Student: The target is a 2'-5' RNA ligase family protein from Actinoplanes.

Target sequence: MPHGLVLLPDHPTHDRLTVLATTIAGPAPINTLGPHAPAHVSILHFTGGDPDRIRTRAATRTIKVKPIGLLYAHLAPGDYYVPQGGVYFGLELVRRPALDDLHQAALEWVKEAGAEPLGAVGDDYRPHITLGVTNQPALPDLAEVPTGEIEVTLAFGELGPYGTFPGLAPIVG

Starting minibinder: GYIIIETKLNGVGEDEVVFFYLDKDTNKFKEIDADFDPETGIFTLEIDTEDSQWLFVRRELADEIQ

Predicted structure:
Amino acid sequence: MPHGLVLLPDHPTHDRLTVLATTIAGPAPINTLGPHAPAHVSILHFTGGDPDRIRTRAATRTIKVKPIGLLYAHLAPGDYYVPQGGVYFGLELVRRPALDDLHQAALEWVKEAGAEPLGAVGDDYRPHITLGVTNQPALPDLAEVPTGEIEVTLAFGELGPYGTFPGLAPIVG
Amino acid sequence: GYIIIETKLNGVGEDEVVFFYLDKDTNKFKEIDADFDPETGIFTLEIDTEDSQWLFVRRELADEIQ
């Protein structure tokens, strides 16, 4: 069972990001945000080992992340957790020291728990807020793309298709 | 192959936005030389379709891209 360490926004932030995600998803969404599909920043995906040991390390930590721009990525079907392909979209983040330190710590926790990292790690890690996947992306007005700092809180969950976390919800205030 | 993306960003002039693609060899974002039509306000991008990633950024934030 794959898992992930992620950062989650609070409800008001998730609601604002959902409006943006709906706009970008356009007429042919595959996945987008909702009450049971939180916006999130993936810190590290992993499989195997003892996930409960990692869960206990994910005790509440809150950091600030800074969006830099709107990211689009074409997904080939049959990738690691991408059953149909499509166009992923999200908010690229500045890889600040707090975020980088958390990614490096997560790698150590995963290794200590006997788990295997999945996806890009180390120097190849690029943090983003996941907003959705669509077959036909629309472009928002630039003013709708957030640039200010966003508070997010560390959480642990089971990894779903397209890098989603269906068992998680935005942070309760 | 490649795709052509046409986008109109309301309230945005040519000098307010920058587009980047992810260079697979270096794993760094590189600037796209987008075509801008001042009559329509439309930017045109040519992006390689296979495993391509691209980004648009306010120019004031472009220096934060590596």

All structures and shifts in binding here are computed predictions, and none has been checked by measurement.

What happens if the binder takes Trp54 to Phe, Leu55 to Gly and Phe56 to Tyr?

Tutor: Predicted affinity falls. This binder strand still pairs with the backbone of target Leu70 and Tyr72, but Phe54 no longer reaches target Leu139, and Gly55 gives up leucine's packing across target Gly69 to Leu71 and Glu92. Tyr56's new hydrogen bond to the target's Pro140 backbone apparently cannot compensate.

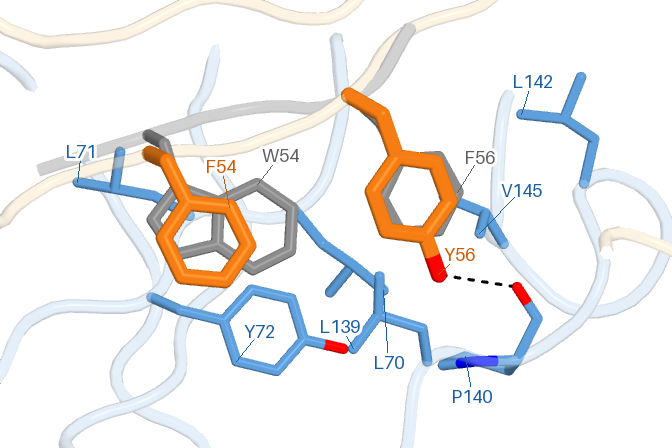
Phe56 to Tyr and Trp54 to Phe near target Leu70, Tyr72 and Leu139, with old side chains gray, new ones orange and target residues blue. In every panel, a dashed line is a polar contact in that particular model; the description keeps to bonds found in a majority of the models.

Student: Back on the starting design, what about Val12 to Ala with Phe29 to Ile?

Tutor: Predicted affinity is about the same, so neither is kept. Ala12, in a loop, still meets target Leu142. Ile29, on a strand, keeps target Arg126 but loses Leu71 and Glu92, suggesting those ring contacts are dispensable.

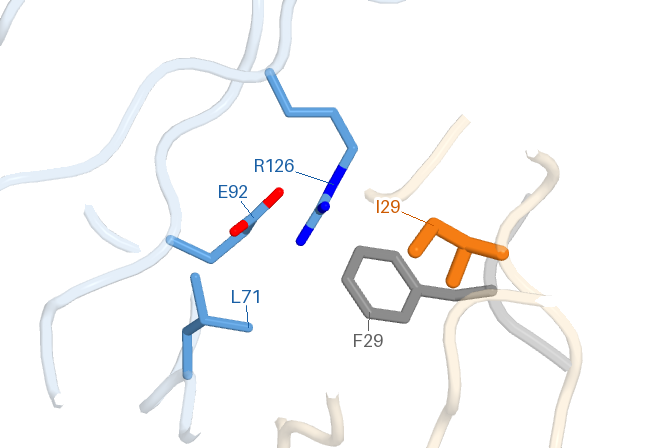
Phe29 to Ile beside target Leu71, Glu92 and Arg126.

Student: And Leu22 to Lys, Arg58 to His and Leu61 to Met?

Tutor: That gives a large predicted loss. Lys22 puts a positive charge beside target Arg126, where leucine had packed. His58 lacks arginine's hydrogen bonds to the backbone of target Leu142 and Val145, and Met61, in the binder's helix, trades target Ile68 and Thr147 for Lys66. Any of these could contribute.

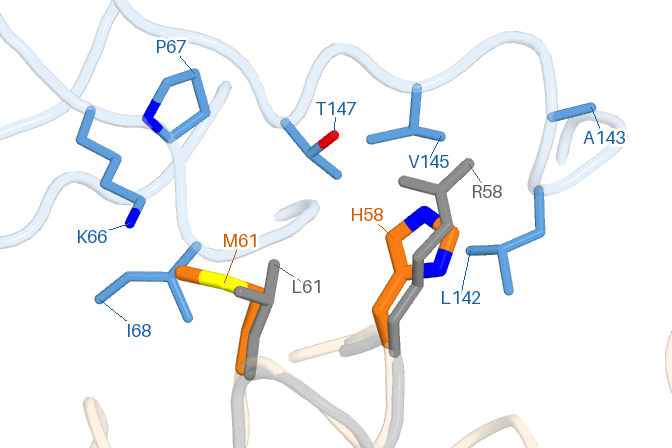
Arg58 to His and Leu61 to Met near target Lys66, Ile68, Leu142 and Thr147.

Student: How about Leu22 to Phe and Phe29 to Trp?

Tutor: Predicted affinity hardly moves. Phe22 lies against target Arg126 as leucine did, while Trp29 keeps Leu71 but leaves Glu92 and Arg126. The larger rings seem to offer no net advantage, and the starting design stays.

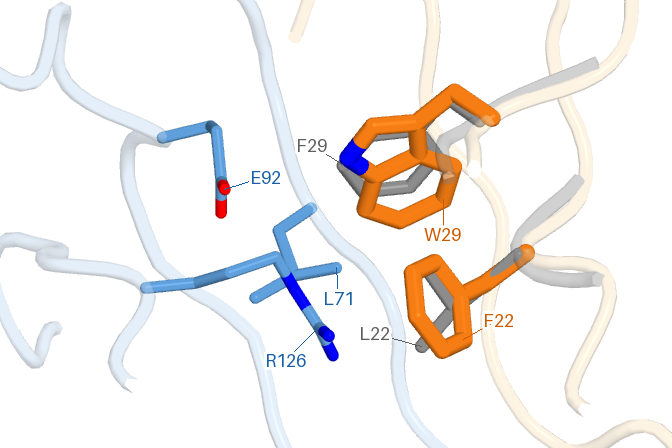
Phe29 to Trp and Leu22 to Phe by target Leu71, Glu92 and Arg126.

Student: What does Phe29 to Leu do alongside Arg58 to Tyr?

Tutor: The pair is computed to be unfavorable. Leu29 only grazes the target. Tyr58 still touches target Leu142 and Thr147 but loses the hydrogen bonds to the backbone. Since isoleucine was tolerated at 29, losing arginine is the likelier cause.

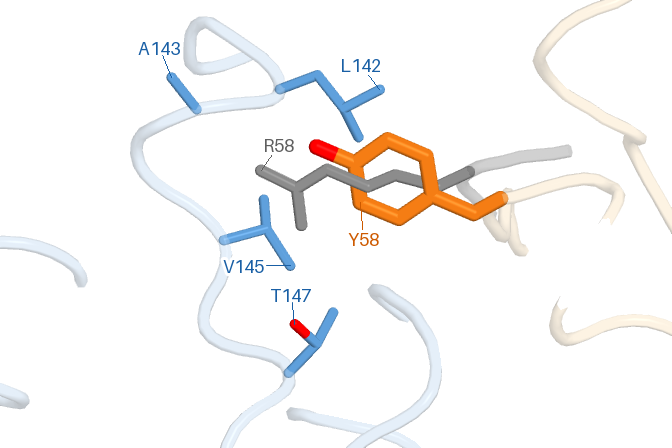
Arg58 to Tyr among target Leu142, Val145 and Thr147.

Student: And Gln53 to Ile with Arg58 to Phe?

Tutor: Predicted affinity is much lower. Ile53, on the pairing strand, adds target Leu71 to the existing contact with Ala73. Phe58 packs where arginine did, but its ring cannot donate hydrogen bonds to backbone carbonyls, which plausibly matters.

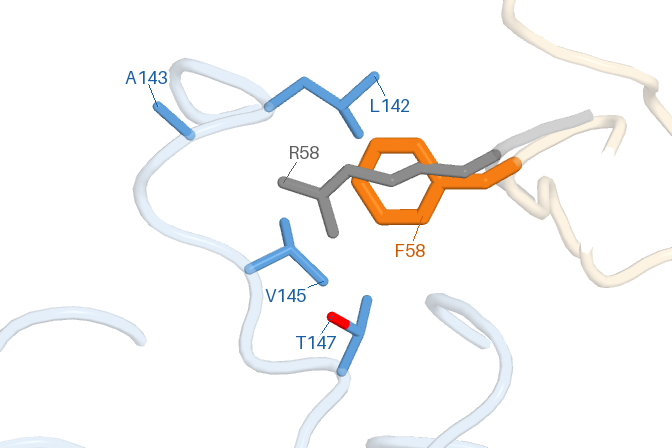
Arg58 to Phe near target Leu142, Val145 and Thr147.

Student: What about Leu9 to Ile and Leu55 to Lys?

Tutor: Predicted affinity falls sharply. Ile9, in a loop, picks up target Leu142. Lys55 forms a salt bridge with target Glu92 but loses Gly69 and Leu70. The salt bridge may not repay the cost of placing a charge against this largely nonpolar strand, though Ile9 could share responsibility.

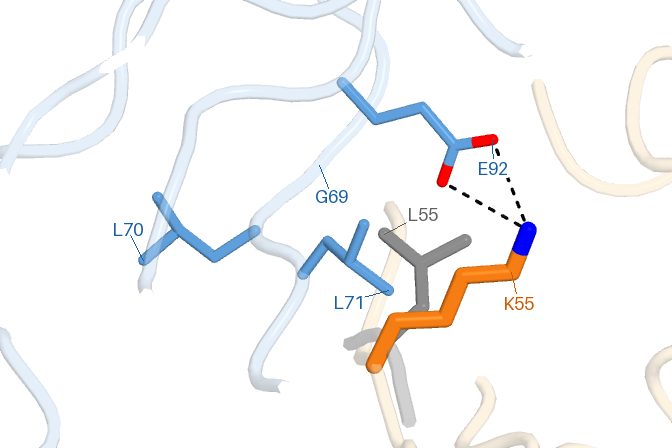
Leu55 to Lys facing target Gly69, Leu70, Leu71 and Glu92.

Student: How does the binder fare with Asn10 to Leu and Leu22 to Ile?

Tutor: Predicted affinity rises, making this the best design so far. Leu10 gives up the loop's hydrogen bond to target Asp141 and finds no stable partner, while Ile22 stays against target Arg126. Other contacts disappear too, so the contacts do not explain the gain.

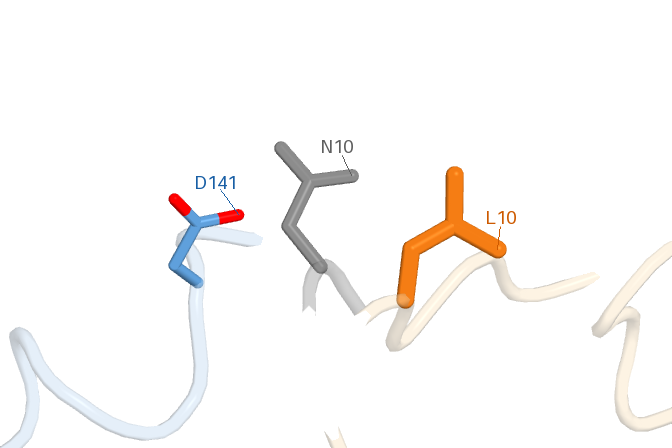
Asn10 to Leu near target Asp141.

Student: On that new background, what about Thr7 to Val and Ser52 to Pro?

Tutor: There is a predicted gain, and both are carried forward. Val7, on the first strand, meets target Leu139 with a methyl replacing the hydroxyl, a better chemical match. Pro52 preserves the backbone hydrogen bond with target His74, adds packing there and may stiffen its loop. Either could be responsible.

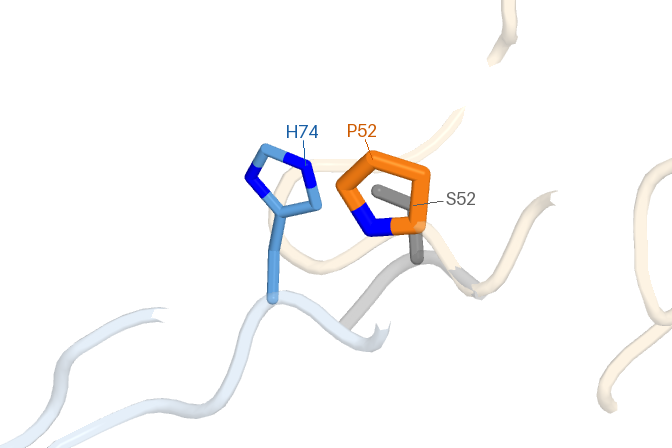
Ser52 to Pro beside target His74.

Student: What follows from Asn27 to Arg and Gln53 to Val?

Tutor: Predicted affinity is essentially unchanged, and neither is adopted. Arg27 forms a salt bridge with target Asp124, whose backbone asparagine had bonded to. Val53 gains target Leu71 but loses glutamine's hydrogen bond to Arg126. These exchanges may cancel, or each may matter little.

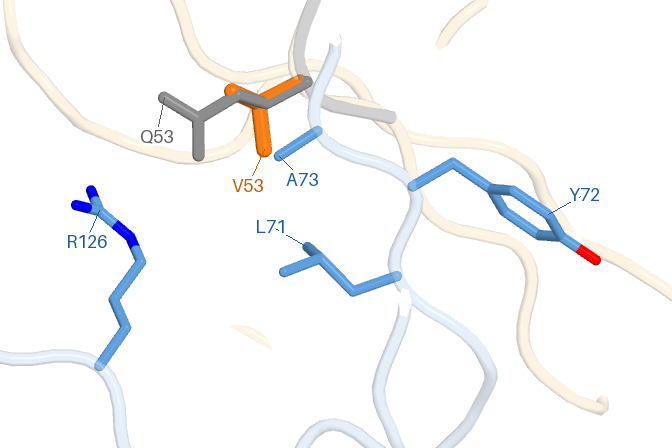
Gln53 to Val near target Leu71, Ala73 and Arg126.

Student: And Lys8 to Val, Arg58 to Glu and Leu61 to Arg?

Tutor: The predicted loss is large, and the binder cannot be placed reliably, so its new contacts are unknown. Lys8 had only brushed the target. Glutamate would suit the target's backbone carbonyls at Leu142 and Val145 poorly, and Arg61 would bring charge to the patch at target Ile68 and Thr147, but that is inference.

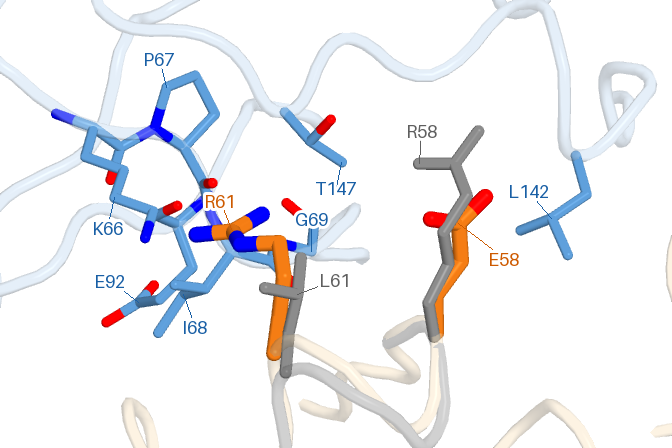
Arg58 to Glu and Leu61 to Arg, overlaid on the earlier design's pose, near target Ile68, Leu142 and Thr147.

Student: What about Val12 to Phe with Asn27 to Met?

Tutor: Predicted affinity decreases. Phe12 touches target Leu142 just as valine did, while binder Phe56 loses target Val145. Met27 stays near target Asp124 but forfeits asparagine's hydrogen bonds to it and Arg126, so this charged patch may prefer a polar partner.

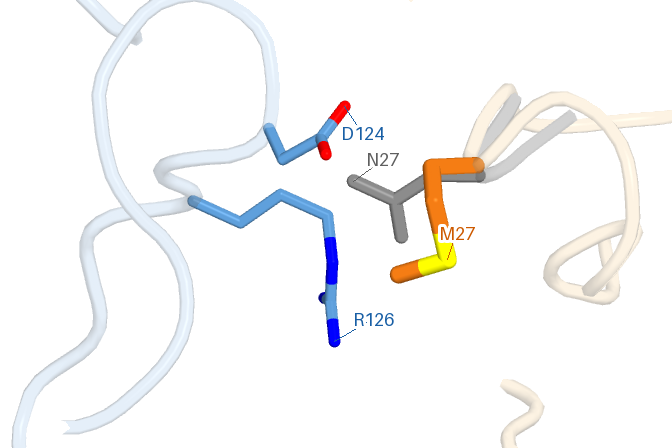
Asn27 to Met beside target Asp124 and Arg126.

Student: How do Asp51 to Ser and Gln53 to Thr turn out?

Tutor: They leave predicted affinity about level and are set aside. Loop residue 51 goes from a marginal contact to none. Thr53, like valine before it, exchanges the hydrogen bond to target Arg126 for contact with Leu71.

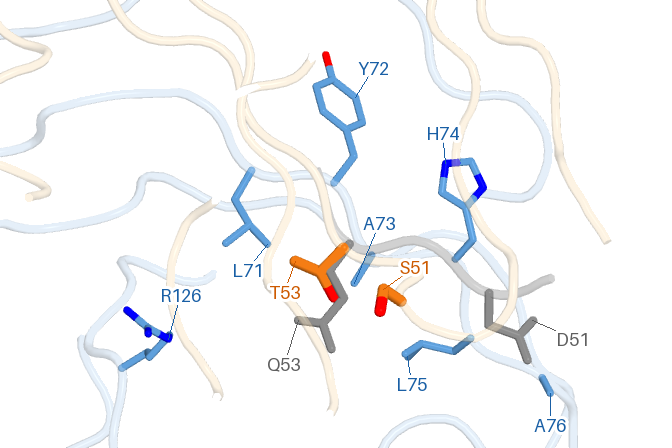
Gln53 to Thr and Asp51 to Ser near target Leu71, Ala73, His74 and Arg126.

Student: And Asp15 to Asn, Gln53 to Thr and Phe56 to Ala?

Tutor: Predicted affinity increases, and this becomes the best design so far. Residue 15 stays off the target, and Thr53 touches target Leu71. Ala56 keeps its backbone bond with target Leu70 but sheds the ring's packing against Leu70, Tyr72, Leu142 and Val145. Meanwhile, binder Ile5 reaches target His74, Val7 reaches Ala138, and Lys8 pairs with the backbone of Leu139. Removing the ring may let the binder's first strand settle against that target loop, although no mutant isolates this substitution.

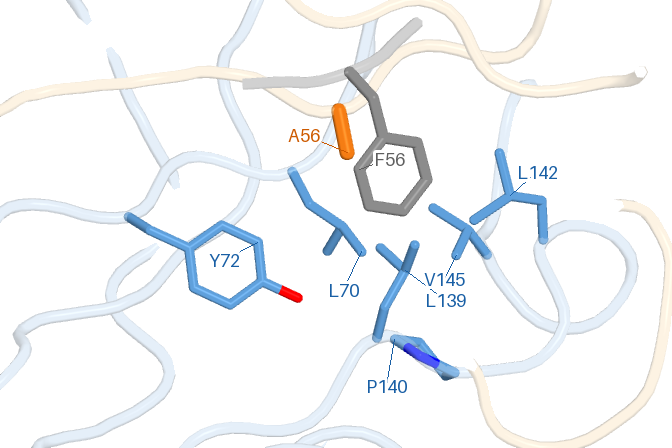
Phe56 to Ala among target Leu70, Tyr72, Leu139, Leu142 and Val145.

Student: From there, what about Leu10 to Phe and Ile22 to Val?

Tutor: Predicted affinity is lower. Leu10 had come to rest against target Ala138, pairing with the backbone of Leu139. Phe10 does neither, and the neighboring contacts from binder Val7 and Lys8 go too. Val22 still meets target Arg126, so the disturbed loop pairing seems the likelier cause.

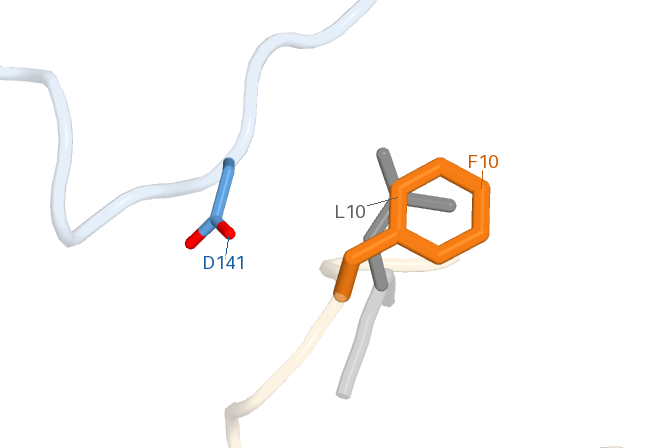
Leu10 to Phe near target Asp141, with the earlier binder overlaid on the new pose.

Student: What happens with Phe29 to Val and Pro52 to Ala?

Tutor: Predicted affinity holds steady, so the best design so far stands. Val29 largely withdraws from target Glu92 and Arg126, again suggesting the ring is optional. Ala52 keeps both the backbone bond and the packing with target His74, so those do not require proline.

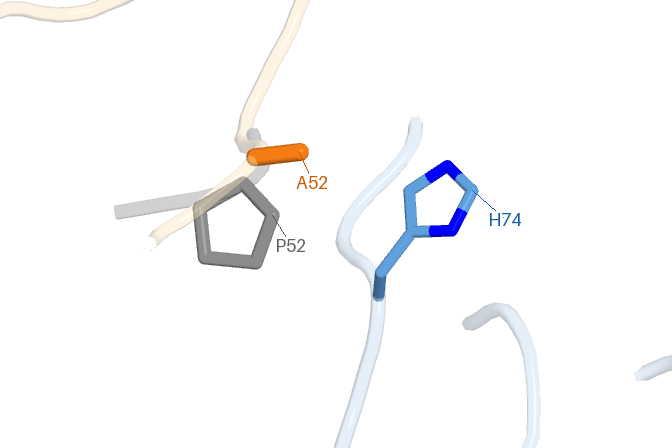
Pro52 to Ala beside target His74.

Student: And Ile5 to Gln with Ala56 to Leu?

Tutor: This mutant is computed to be unfavorable. Gln5 loosens the contact with target His74. Leu56 keeps the backbone bond with target Leu70 but adds no packing, while binder Val7, Lys8 and Leu10 lose contacts at target Ala138 and Leu139. That fits bulk at 56 obstructing this arrangement, though Gln5 may contribute.

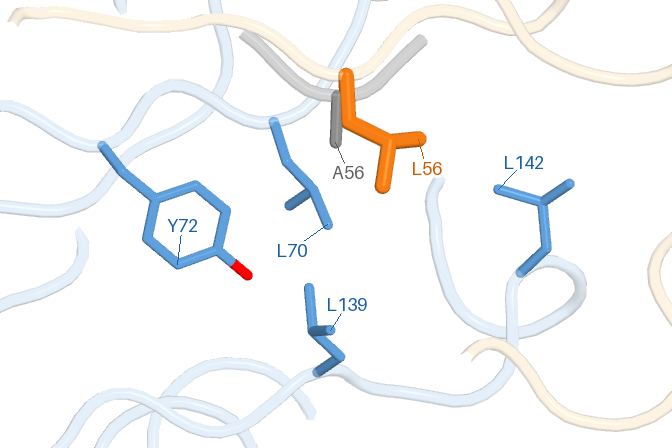
Ala56 to Leu near target Leu70, Tyr72, Leu139 and Leu142.

Student: What about Lys8 to Gln, Gly11 to Asn and Phe29 to Trp?

Tutor: Predicted affinity falls. Asn11, in place of a glycine that made no contact, hydrogen-bonds to target Asp141. Trp29 bonds to target Glu92 and gains Leu71 while losing Arg126. However, binder residues 8 and 10 both lose their backbone pairing with target Leu139, which may outweigh the new side-chain bonds.

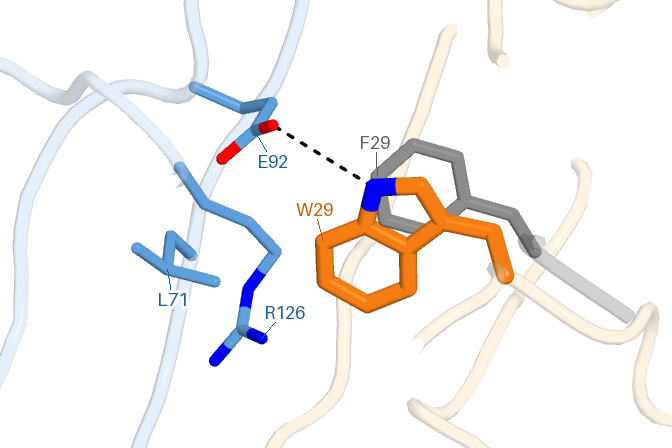
Phe29 to Trp by target Leu71, Glu92 and Arg126.

Student: And Phe19 to Leu, Thr53 to Asp and Ile65 to Val?

Tutor: There is a large predicted loss, and the binder sits in a different pose. Residue 19, on the second strand, moves from target Leu139 to Leu71. Asp53 leaves target Leu71 for a salt bridge with Lys66, and Val65, in the helix, loses target Ile68. With the binder repositioned, no single substitution can be blamed.

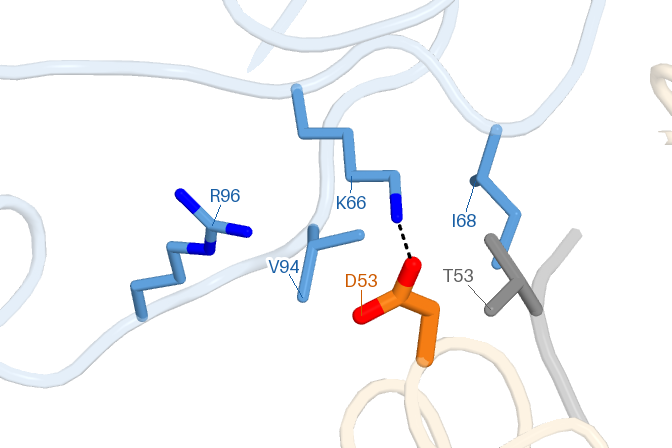
Thr53 to Asp near target Lys66, Ile68 and Val94, with the earlier binder overlaid on the new pose.

Student: Which design comes out best overall?

Tutor: The one carrying Thr7 to Val, Asn10 to Leu, Asp15 to Asn, Leu22 to Ile, Ser52 to Pro, Gln53 to Thr and Phe56 to Ala. Its predicted affinity is far higher than the starting design's, and its interface is modelled with confidence.

Final sequence: GYIIIEVKLLGVGENEVVFFYIDKDTNKFKEIDADFDPETGIFTLEIDTEDPTWLAVRRELADEIQ

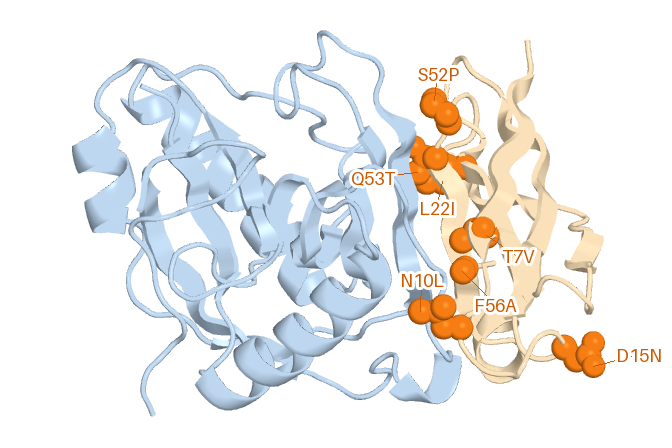
The whole final complex, with the target pale blue, the binder pale orange and side chains that differ from the start shown as orange spheres.

Student: So what does this target want from a binder?

Tutor: The predictions favor backbone pairing at two sites: binder residues 52, 54 and 56 with target His74, Tyr72 and Leu70, and binder residues 8 and 10 with target Leu139. Nonpolar binder side chains support this, with Trp54 against target Tyr72, Leu55 against Leu71, Ile5 against His74, and Val7, Leu10 and Phe19 around Ala138 and Leu139. A small residue at 56 appears to leave room for the second pairing.

They also favor keeping binder Arg58 beside target Leu142 and Thr147. Every mutant replacing it has lower predicted affinity, though each carries other substitutions and its early hydrogen bonds are absent from the final model. In the binder's helix, Leu61 and Ile65 supply nonpolar contact with target Thr147 and Ile68, and Glu64 pairs with Lys66. Binder position 27 seems to prefer a polar residue, while 29 tolerates several nonpolar sizes and 53 accepts threonine or valine.

With the same caution about combined substitutions, the predictions disfavor glycine or lysine at 55, a positive charge at 22 facing target Arg126, aspartate at 53, and changes around 8 to 11 that disturb the backbone pairing. An added salt bridge or side-chain hydrogen bond is no guarantee of a predicted gain.